User: An arginine, the middle of three in a row on a helix, marks this site on a cadherin domain of human Protocadherin Fat 4.

The target is: NSTNYTFYFEEEQRAGSFVGKVSAVDKDFGPNGEVRYSFEMVQPDFELHAISGEITNTHQFDRESLMRRRGTAVFSFTVIATDQGIPQPLKDQATVHVYMKDINDNAPKF

The starting antibody Fv is: VH: QVQLQESGPGLVKPSQTLSLTCSFSGFSLSTFGVAIGWIRQPSGKGLEWLAHIFSDEYINYNPSLKSRLTISKDTSKNQVSLKITSVTAADTAVYFCAHDYNQSGIFDYWGQGTLVTVSS VL: DIQMTQSTSSLSASVGDRVTITCRASQSINGYLNWYQQKPGKAVKLLIYYAKNLQSGVPSRFSGSGSGTDYTLTISSLQQEDFATYFCQQSYDFPPTFGQGTKLEIK

Computed backbone of the complex, before any changes:
Amino acid sequence: NSTNYTFYFEEEQRAGSFVGKVSAVDKDFGPNGEVRYSFEMVQPDFELHAISGEITNTHQFDRESLMRRRGTAVFSFTVIATDQGIPQPLKDQATVHVYMKDINDNAPKF
Amino acid sequence: QVQLQESGPGLVKPSQTLSLTCSFSGFSLSTFGVAIGWIRQPSGKGLEWLAHIFSDEYINYNPSLKSRLTISKDTSKNQVSLKITSVTAADTAVYFCAHDYNQSGIFDYWGQGTLVTVSS
Amino acid sequence: DIQMTQSTSSLSASVGDRVTITCRASQSINGYLNWYQQKPGKAVKLLIYYAKNLQSGVPSRFSGSGSGTDYTLTISSLQQEDFATYFCQQSYDFPPTFGQGTKLEIK
Repeated sequence: NSTNYTFYFEEEQRAGSFVGKVSAVDKDFGPNGEVRYSFEMVQPDFELHAISGEITNTHQFDRESLMRRRGTAVFSFTVIATDQGIPQPLKDQATVHVYMKDINDNAPKF
Repeated sequence: QVQLQESGPGLVKPSQTLSLTCSFSGFSLSTFGVAIGWIRQPSGKGLEWLAHIFSDEYINYNPSLKSRLTISKDTSKNQVSLKITSVTAADTAVYFCAHDYNQSGIFDYWGQGTLVTVSS
Repeated sequence: DIQMTQSTSSLSASVGDRVTITCRASQSINGYLNWYQQKPGKAVKLLIYYAKNLQSGVPSRFSGSGSGTDYTLTISSLQQEDFATYFCQQSYDFPPTFGQGTKLEIK
């Protein structure tokens, strides 16, 4: 459990590839079965598994295309962990950074 | 709570440099993934994106204006500044700064804008 | 640059009407389309992001739809406070670009 996550993800991986995992564990939330994870804002480039906290990509990334489209090859977003507490669910949040790594495309050099 | 406010000179003479400041609260440019953008609106016209600066000091400018723009930040003061050189009447506009969520180009919080008039 | 076109610059409507505002991109933007509301003297407000997702705090009478090059913002039952100018903006490719705006006025 952390409030700030950094993942490194190589470009051009097939959809559904593992990016990273977030985990919220504290005294009041109970074990994993009572926590639901969600994006604060929808992230079309990633999927977040509501139970496990696993994050996967939704499509292959091209780092140079991301630089052109976004001005950066780094994704930053907030995830929310929610319990099913009574009278009201309790929430906590964490920031996730995903650094896009260049695929090594350099030919060997003499 | 996120808030942004622009300040500028109000009136600038042609050929001079226009300097703008964005003061903000509720977030920090030392937080990774945070970005501030500048957008302007000439009277009765659409919005034009000018520049952004990220917390790691990565900077991009609108290609059509790049030679005249300089953006910088002062993280300790929670301020971002934009300079536009060699102004003409075409630079008369309301200038906005805005928070750029997740470096995505989604501007989720804006200032109220500051009018800058370029006139002799 | 991707050009964003809102072909209607002004639209008249009455409270209670269903209103649709359209936006066209010069190339496919794959749903990376955001909608903003602007009122004089006030900060611009994000309404819809990624074509169809409602920003927190925005009333549910607002909705967005579309794909490819053609996008719409719909207000299902117009309220007095909805008279404003509405802009679309693409976040698909650098640099971000905006439509010219559609002003929604009282009939």

How should I read the trials?

Reply: Every structure and binding effect here is inferred by computation, not observed. Numbering is sequential along each chain. Antibody residues carry VH or VL; all others are the target's.

User: Predict the effect of VH F32Q/VL Y92Q on complex formation.

Reply: The starting design has no reliable pose, so its contacts are unknown. Complex formation is predicted to be about unaffected, and the start stays. VH Q32 lies against H97 and Y99, hydrogen-bonding to the latter, and VL Q92 meets R69, without evident benefit.

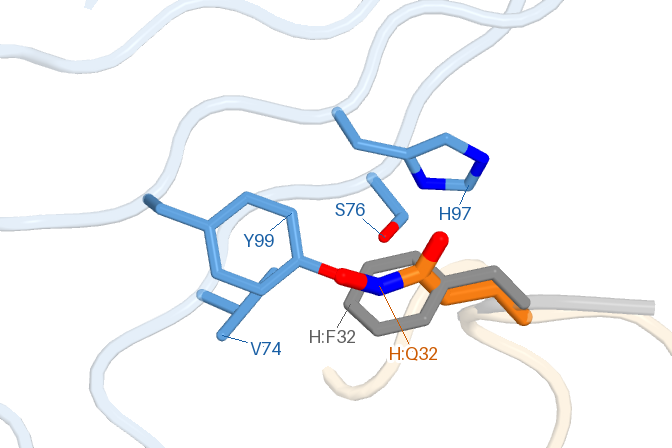
VH F32Q near V74, S76, H97 and Y99, with the old side chain gray, the new orange and target residues blue. In every panel, a dashed line is a polar contact in that particular model; the description keeps to bonds found in a majority of the models.

User: How does VL Y32D/Y50I fare against the start?

Reply: It is predicted to fare worse and is dropped. Two aromatic rings go, but no dependable pose shows whether that is why.

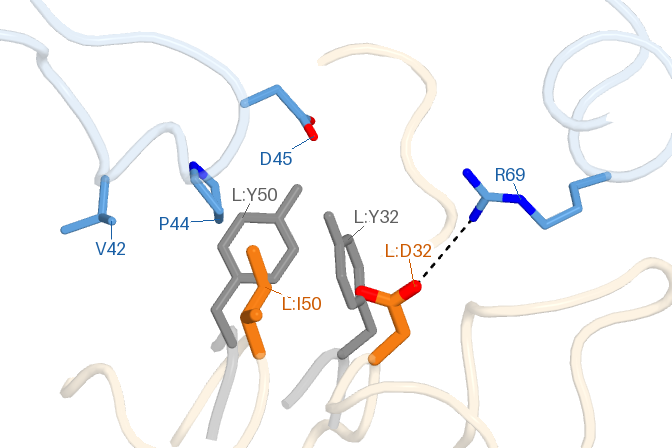
VL Y32D/Y50I with V42, P44, D45 and R69.

User: What's VL S91W/D93Q, in CDR-L3, likely to do to binding?

Reply: Likely diminish it slightly, so the start remains. The placement is too uncertain to offer a reason.

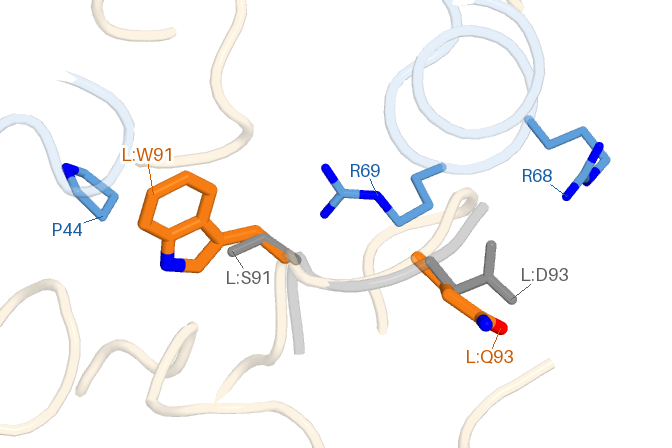
VL S91W/D93Q with P44, R68 and R69.

User: State how VL Y92W alters the interaction.

Reply: It leaves the predicted interaction essentially unaltered and is not kept. The larger ring does not settle the pose.

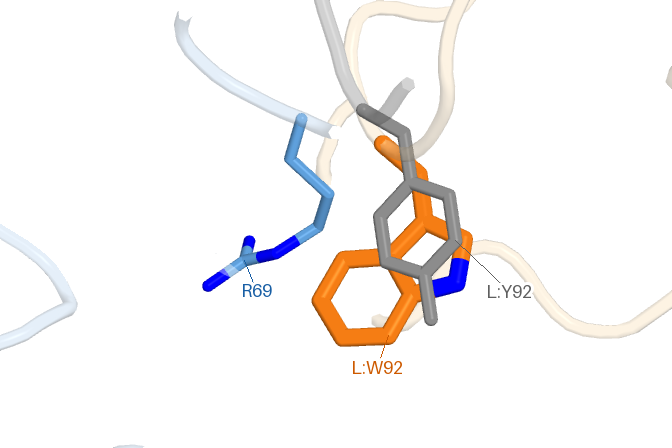
VL Y92W with R69.

User: Would VH F54L, in CDR-H2, count as affinity-maturing?

Reply: Yes, predicted affinity matures slightly, making this the best design so far. A credible pose emerges, with VH L54 against T72. A smaller, branched hydrophobe may fit that target loop better than a ring.

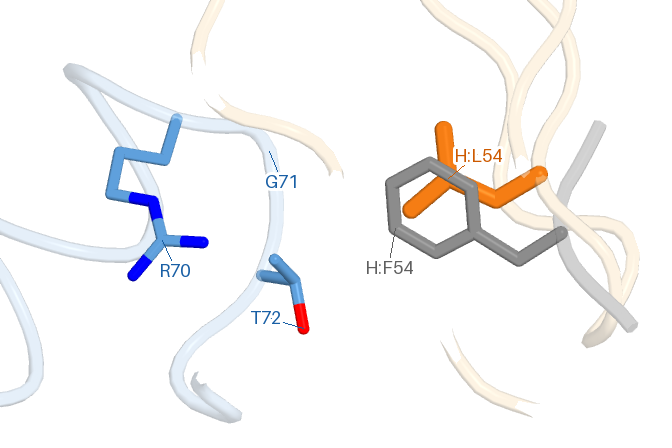
VH F54L with R70, G71 and T72.

User: Framework residue VL Y49 rests on M41 and V42 and hydrogen-bonds to the V42 backbone. Is binding diminished by VL Y49M?

Reply: No, predicted binding is about the same, and the tyrosine stays. Methionine only grazes P44 in a different pose, which may compensate for the lost contacts.

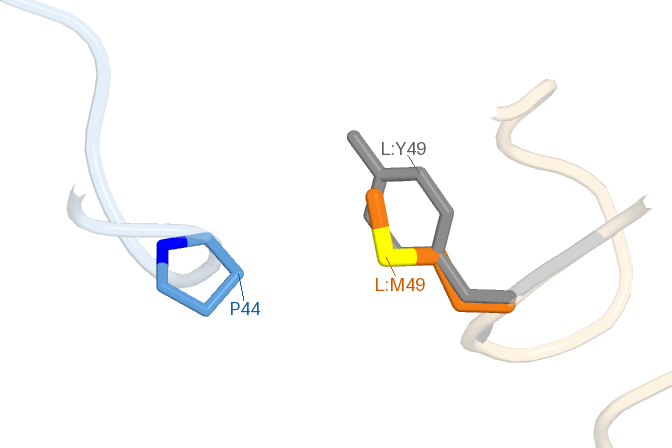
VL Y49M with P44, the old binder overlaid on the new pose.

User: Predict the outcome of VH F32L/N102V with VL Y32D/Q55I.

Reply: Beforehand, VH F32 covers V74, H97 and Y99. VH N102 contacts S76 and F77, hydrogen-bonding to the S76 backbone and, through its own backbone, to R70. VL Y32 touches P44 and hydrogen-bonds to D45, while VL Q55 brushes M41.

Complex formation is predicted to be about unaffected, so none is kept. In a shifted pose, VH L32 retains H97, VH V102 leans on R70 and keeps that backbone bond, VL D32 forms salt bridges with R69 and R70, and VL I55 meets V42. Losses elsewhere, including VL Y49's hydrogen bond, may cancel the gains.

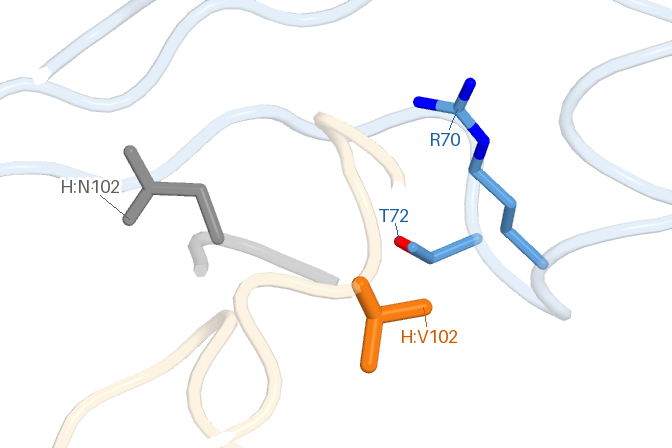
VH N102V with R70 and T72, the old binder overlaid on the new pose.

User: VL Y50, in CDR-L2, lies against V42 and P44. How does VL Y50W fare?

Reply: It fares worse in the prediction and is dropped. The pose becomes uncertain, perhaps because tryptophan is too bulky here.

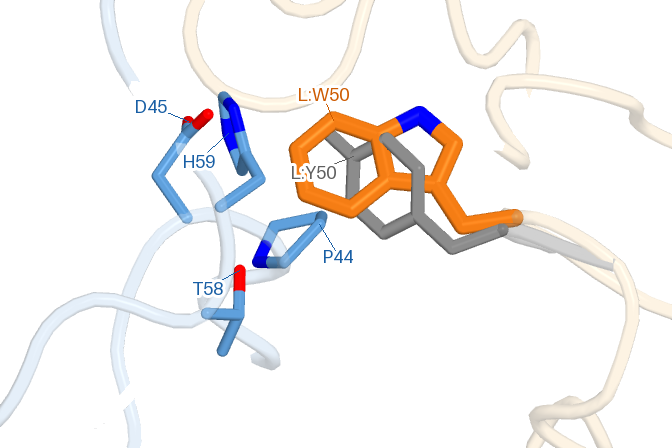
VL Y50W with P44, D45, T58 and H59, the old binder overlaid on the new pose.

User: What's VL Y32E/Q55V likely to do to binding?

Reply: It replaces the ring touching P44 and D45 and the glutamine brushing M41. It likely diminishes binding slightly and is not kept. No reliable pose remains; glutamate near acidic D45 might be unfavourable, although aspartate is tolerated in the earlier combination with a shifted pose.

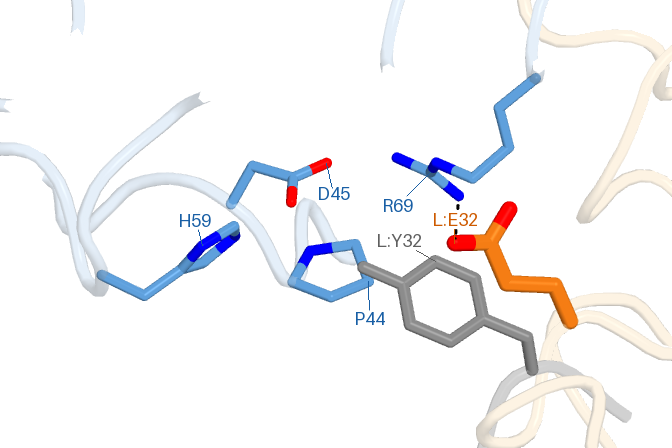
VL Y32E with P44, D45, H59 and R69.

User: VH Y101, in CDR-H3, sits against M41, and VL F94 skims R68 and R69. State how VH Y101K/VL F94E alters the interaction.

Reply: The predicted interaction is diminished, so both are dropped. No trustworthy contacts remain to explain it, though either new charge could be costly to bury.

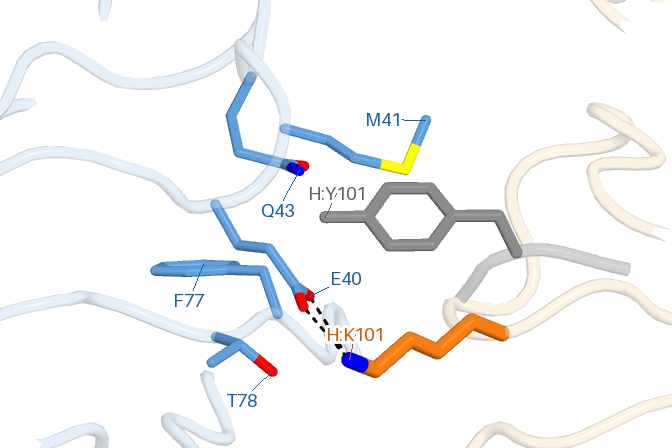
VH Y101K with E40, M41, Q43 and F77.

User: Would VH N102T/Q103N mature affinity?

Reply: Both original residues hydrogen-bond to R70 through their backbones; VH N102 also engages S76 and F77, and VH Q103 touches T72. No, predicted affinity stays about flat, and neither is kept. In a different pose, VH T102 preserves its backbone bond and VH N103 rests on R70, which may be enough to break even.

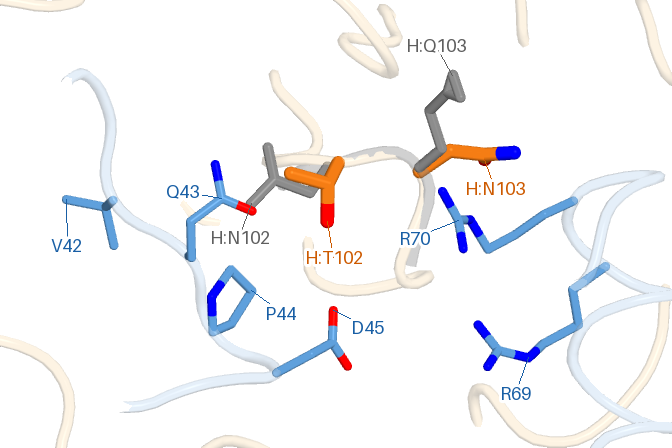
VH N102T/Q103N with Q43, P44, R69 and R70, the old binder overlaid on the new pose.

User: Is binding diminished by VH F32L/Y58E/N102D with VL Y92W?

Reply: Going in, VH F32 covers V74, H97 and Y99, VH Y58 contacts M67 and G71, VH N102 engages R70, S76 and F77, and VL Y92 grazes R69.

No; predicted binding is enhanced, and this becomes the best design so far. VH D102 keeps the hydrogen bonds and adds a salt bridge to R70, while VL W92 settles against R69. VH L32 retains H97 and Y99, and VH E58 makes only glancing contact. Charge pairing and a broad ring against arginine plausibly help, but no substitution can be singled out, and VL Y92W alone is neutral in the starting design.

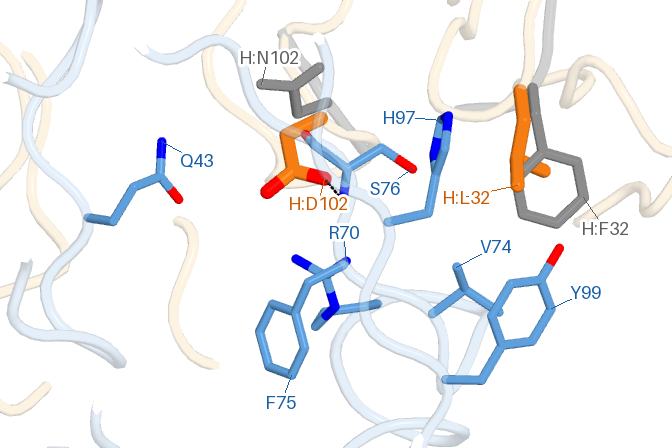
VH F32L/N102D with R70, S76, H97 and Y99.

User: VH N60 just reaches G71, and VH Q103 rests on T72. Predict the outcome of VH N60D/Q103N.

Reply: Complex formation is predicted to be strongly disfavoured, and the pair is dropped. The pose is no longer dependable. Added charge or shortened reach may disturb the fit around G71 and T72, though VH Q103N is tolerated in the earlier pairing.

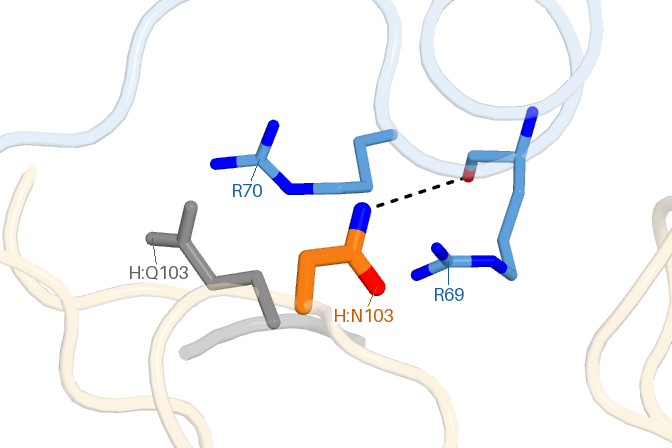
VH Q103N with R69 and R70, the old binder overlaid on the new pose.

User: VH E58 skims M67, G71 and T72, and VH Y101 sits against M41. How does VH E58I/Y101A fare?

Reply: It is predicted to fare better and becomes the best design so far. VH I58 only brushes G71 and T72, and VH A101 has no lasting contact. VH D102 trades its R70 bonds, including the salt bridge, for a hydrogen bond to Q43. VL Y50 regains a lost contact with V42, and VH L32 leaves Y99. Removing bulk or charge may let neighbours settle better.

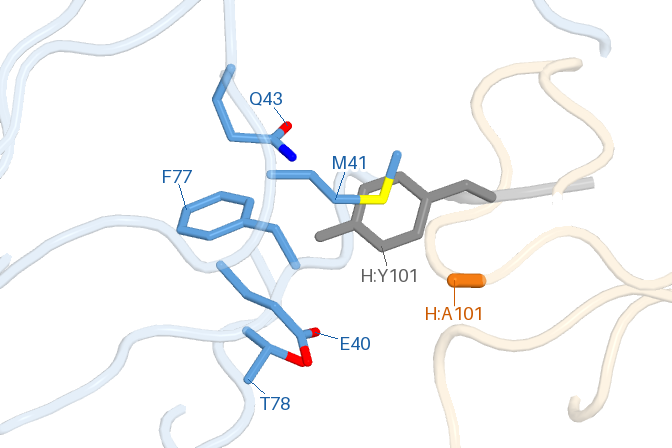
VH Y101A with E40, M41, Q43 and F77.

User: What's VH L32Y/D102Q with VL Y50M/N53F likely to do?

Reply: Currently VH L32 touches H97, VH D102 bonds to Q43, VL Y50 spans V42 and P44, and VL N53 meets V42.

The set likely diminishes binding greatly and is dropped. VH Y32 and VL F53 keep the same partners, but VH Q102 moves to F77 and VL M50 holds only P44. VH L54 leaves T72, and VL Y49 loses its hydrogen bond. These scattered losses may together explain the decline.

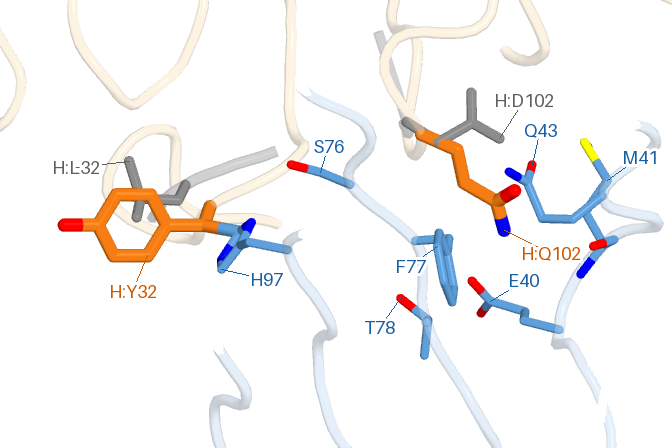
VH L32Y/D102Q with Q43, S76, F77 and H97.

User: Which design is best overall?

Reply: The one carrying VH F32L/F54L/Y58I/Y101A/N102D and VL Y92W. It is predicted to bind far better than the start, with moderate confidence in its interface.

Its sequences are: VH: QVQLQESGPGLVKPSQTLSLTCSFSGFSLSTLGVAIGWIRQPSGKGLEWLAHILSDEIINYNPSLKSRLTISKDTSKNQVSLKITSVTAADTAVYFCAHDADQSGIFDYWGQGTLVTVSS VL: DIQMTQSTSSLSASVGDRVTITCRASQSINGYLNWYQQKPGKAVKLLIYYAKNLQSGVPSRFSGSGSGTDYTLTISSLQQEDFATYFCQQSWDFPPTFGQGTKLEIK

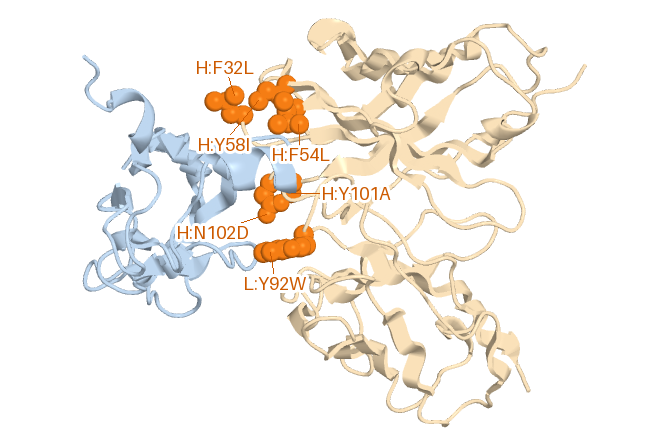
The final complex, target pale blue and binder pale orange, with side chains that differ from the start as orange spheres.

User: What does this target want from a binder?

Reply: The predictions favour tyrosines along the loop from M41 to P44: VL Y32, VL Y49 and VL Y50, with VL N53 alongside. At R69 they favour a broad ring, VL W92, and a backbone hydrogen bond from VL F94. Leucines suit VH 32 against H97 and VH 54 against T72. Hydrogen bonds come from VH D102 to Q43, VH N60 to G71, and the VH Q103 backbone to R70. Alanine at VH 101 is favoured together with isoleucine at VH 58.

They argue against replacing VL Y50, where every variant tried fares worse. New charges at VH 60, VH 101 or VL 94, and glutamine at VH 102, also look risky, although that evidence comes only from combined substitutions.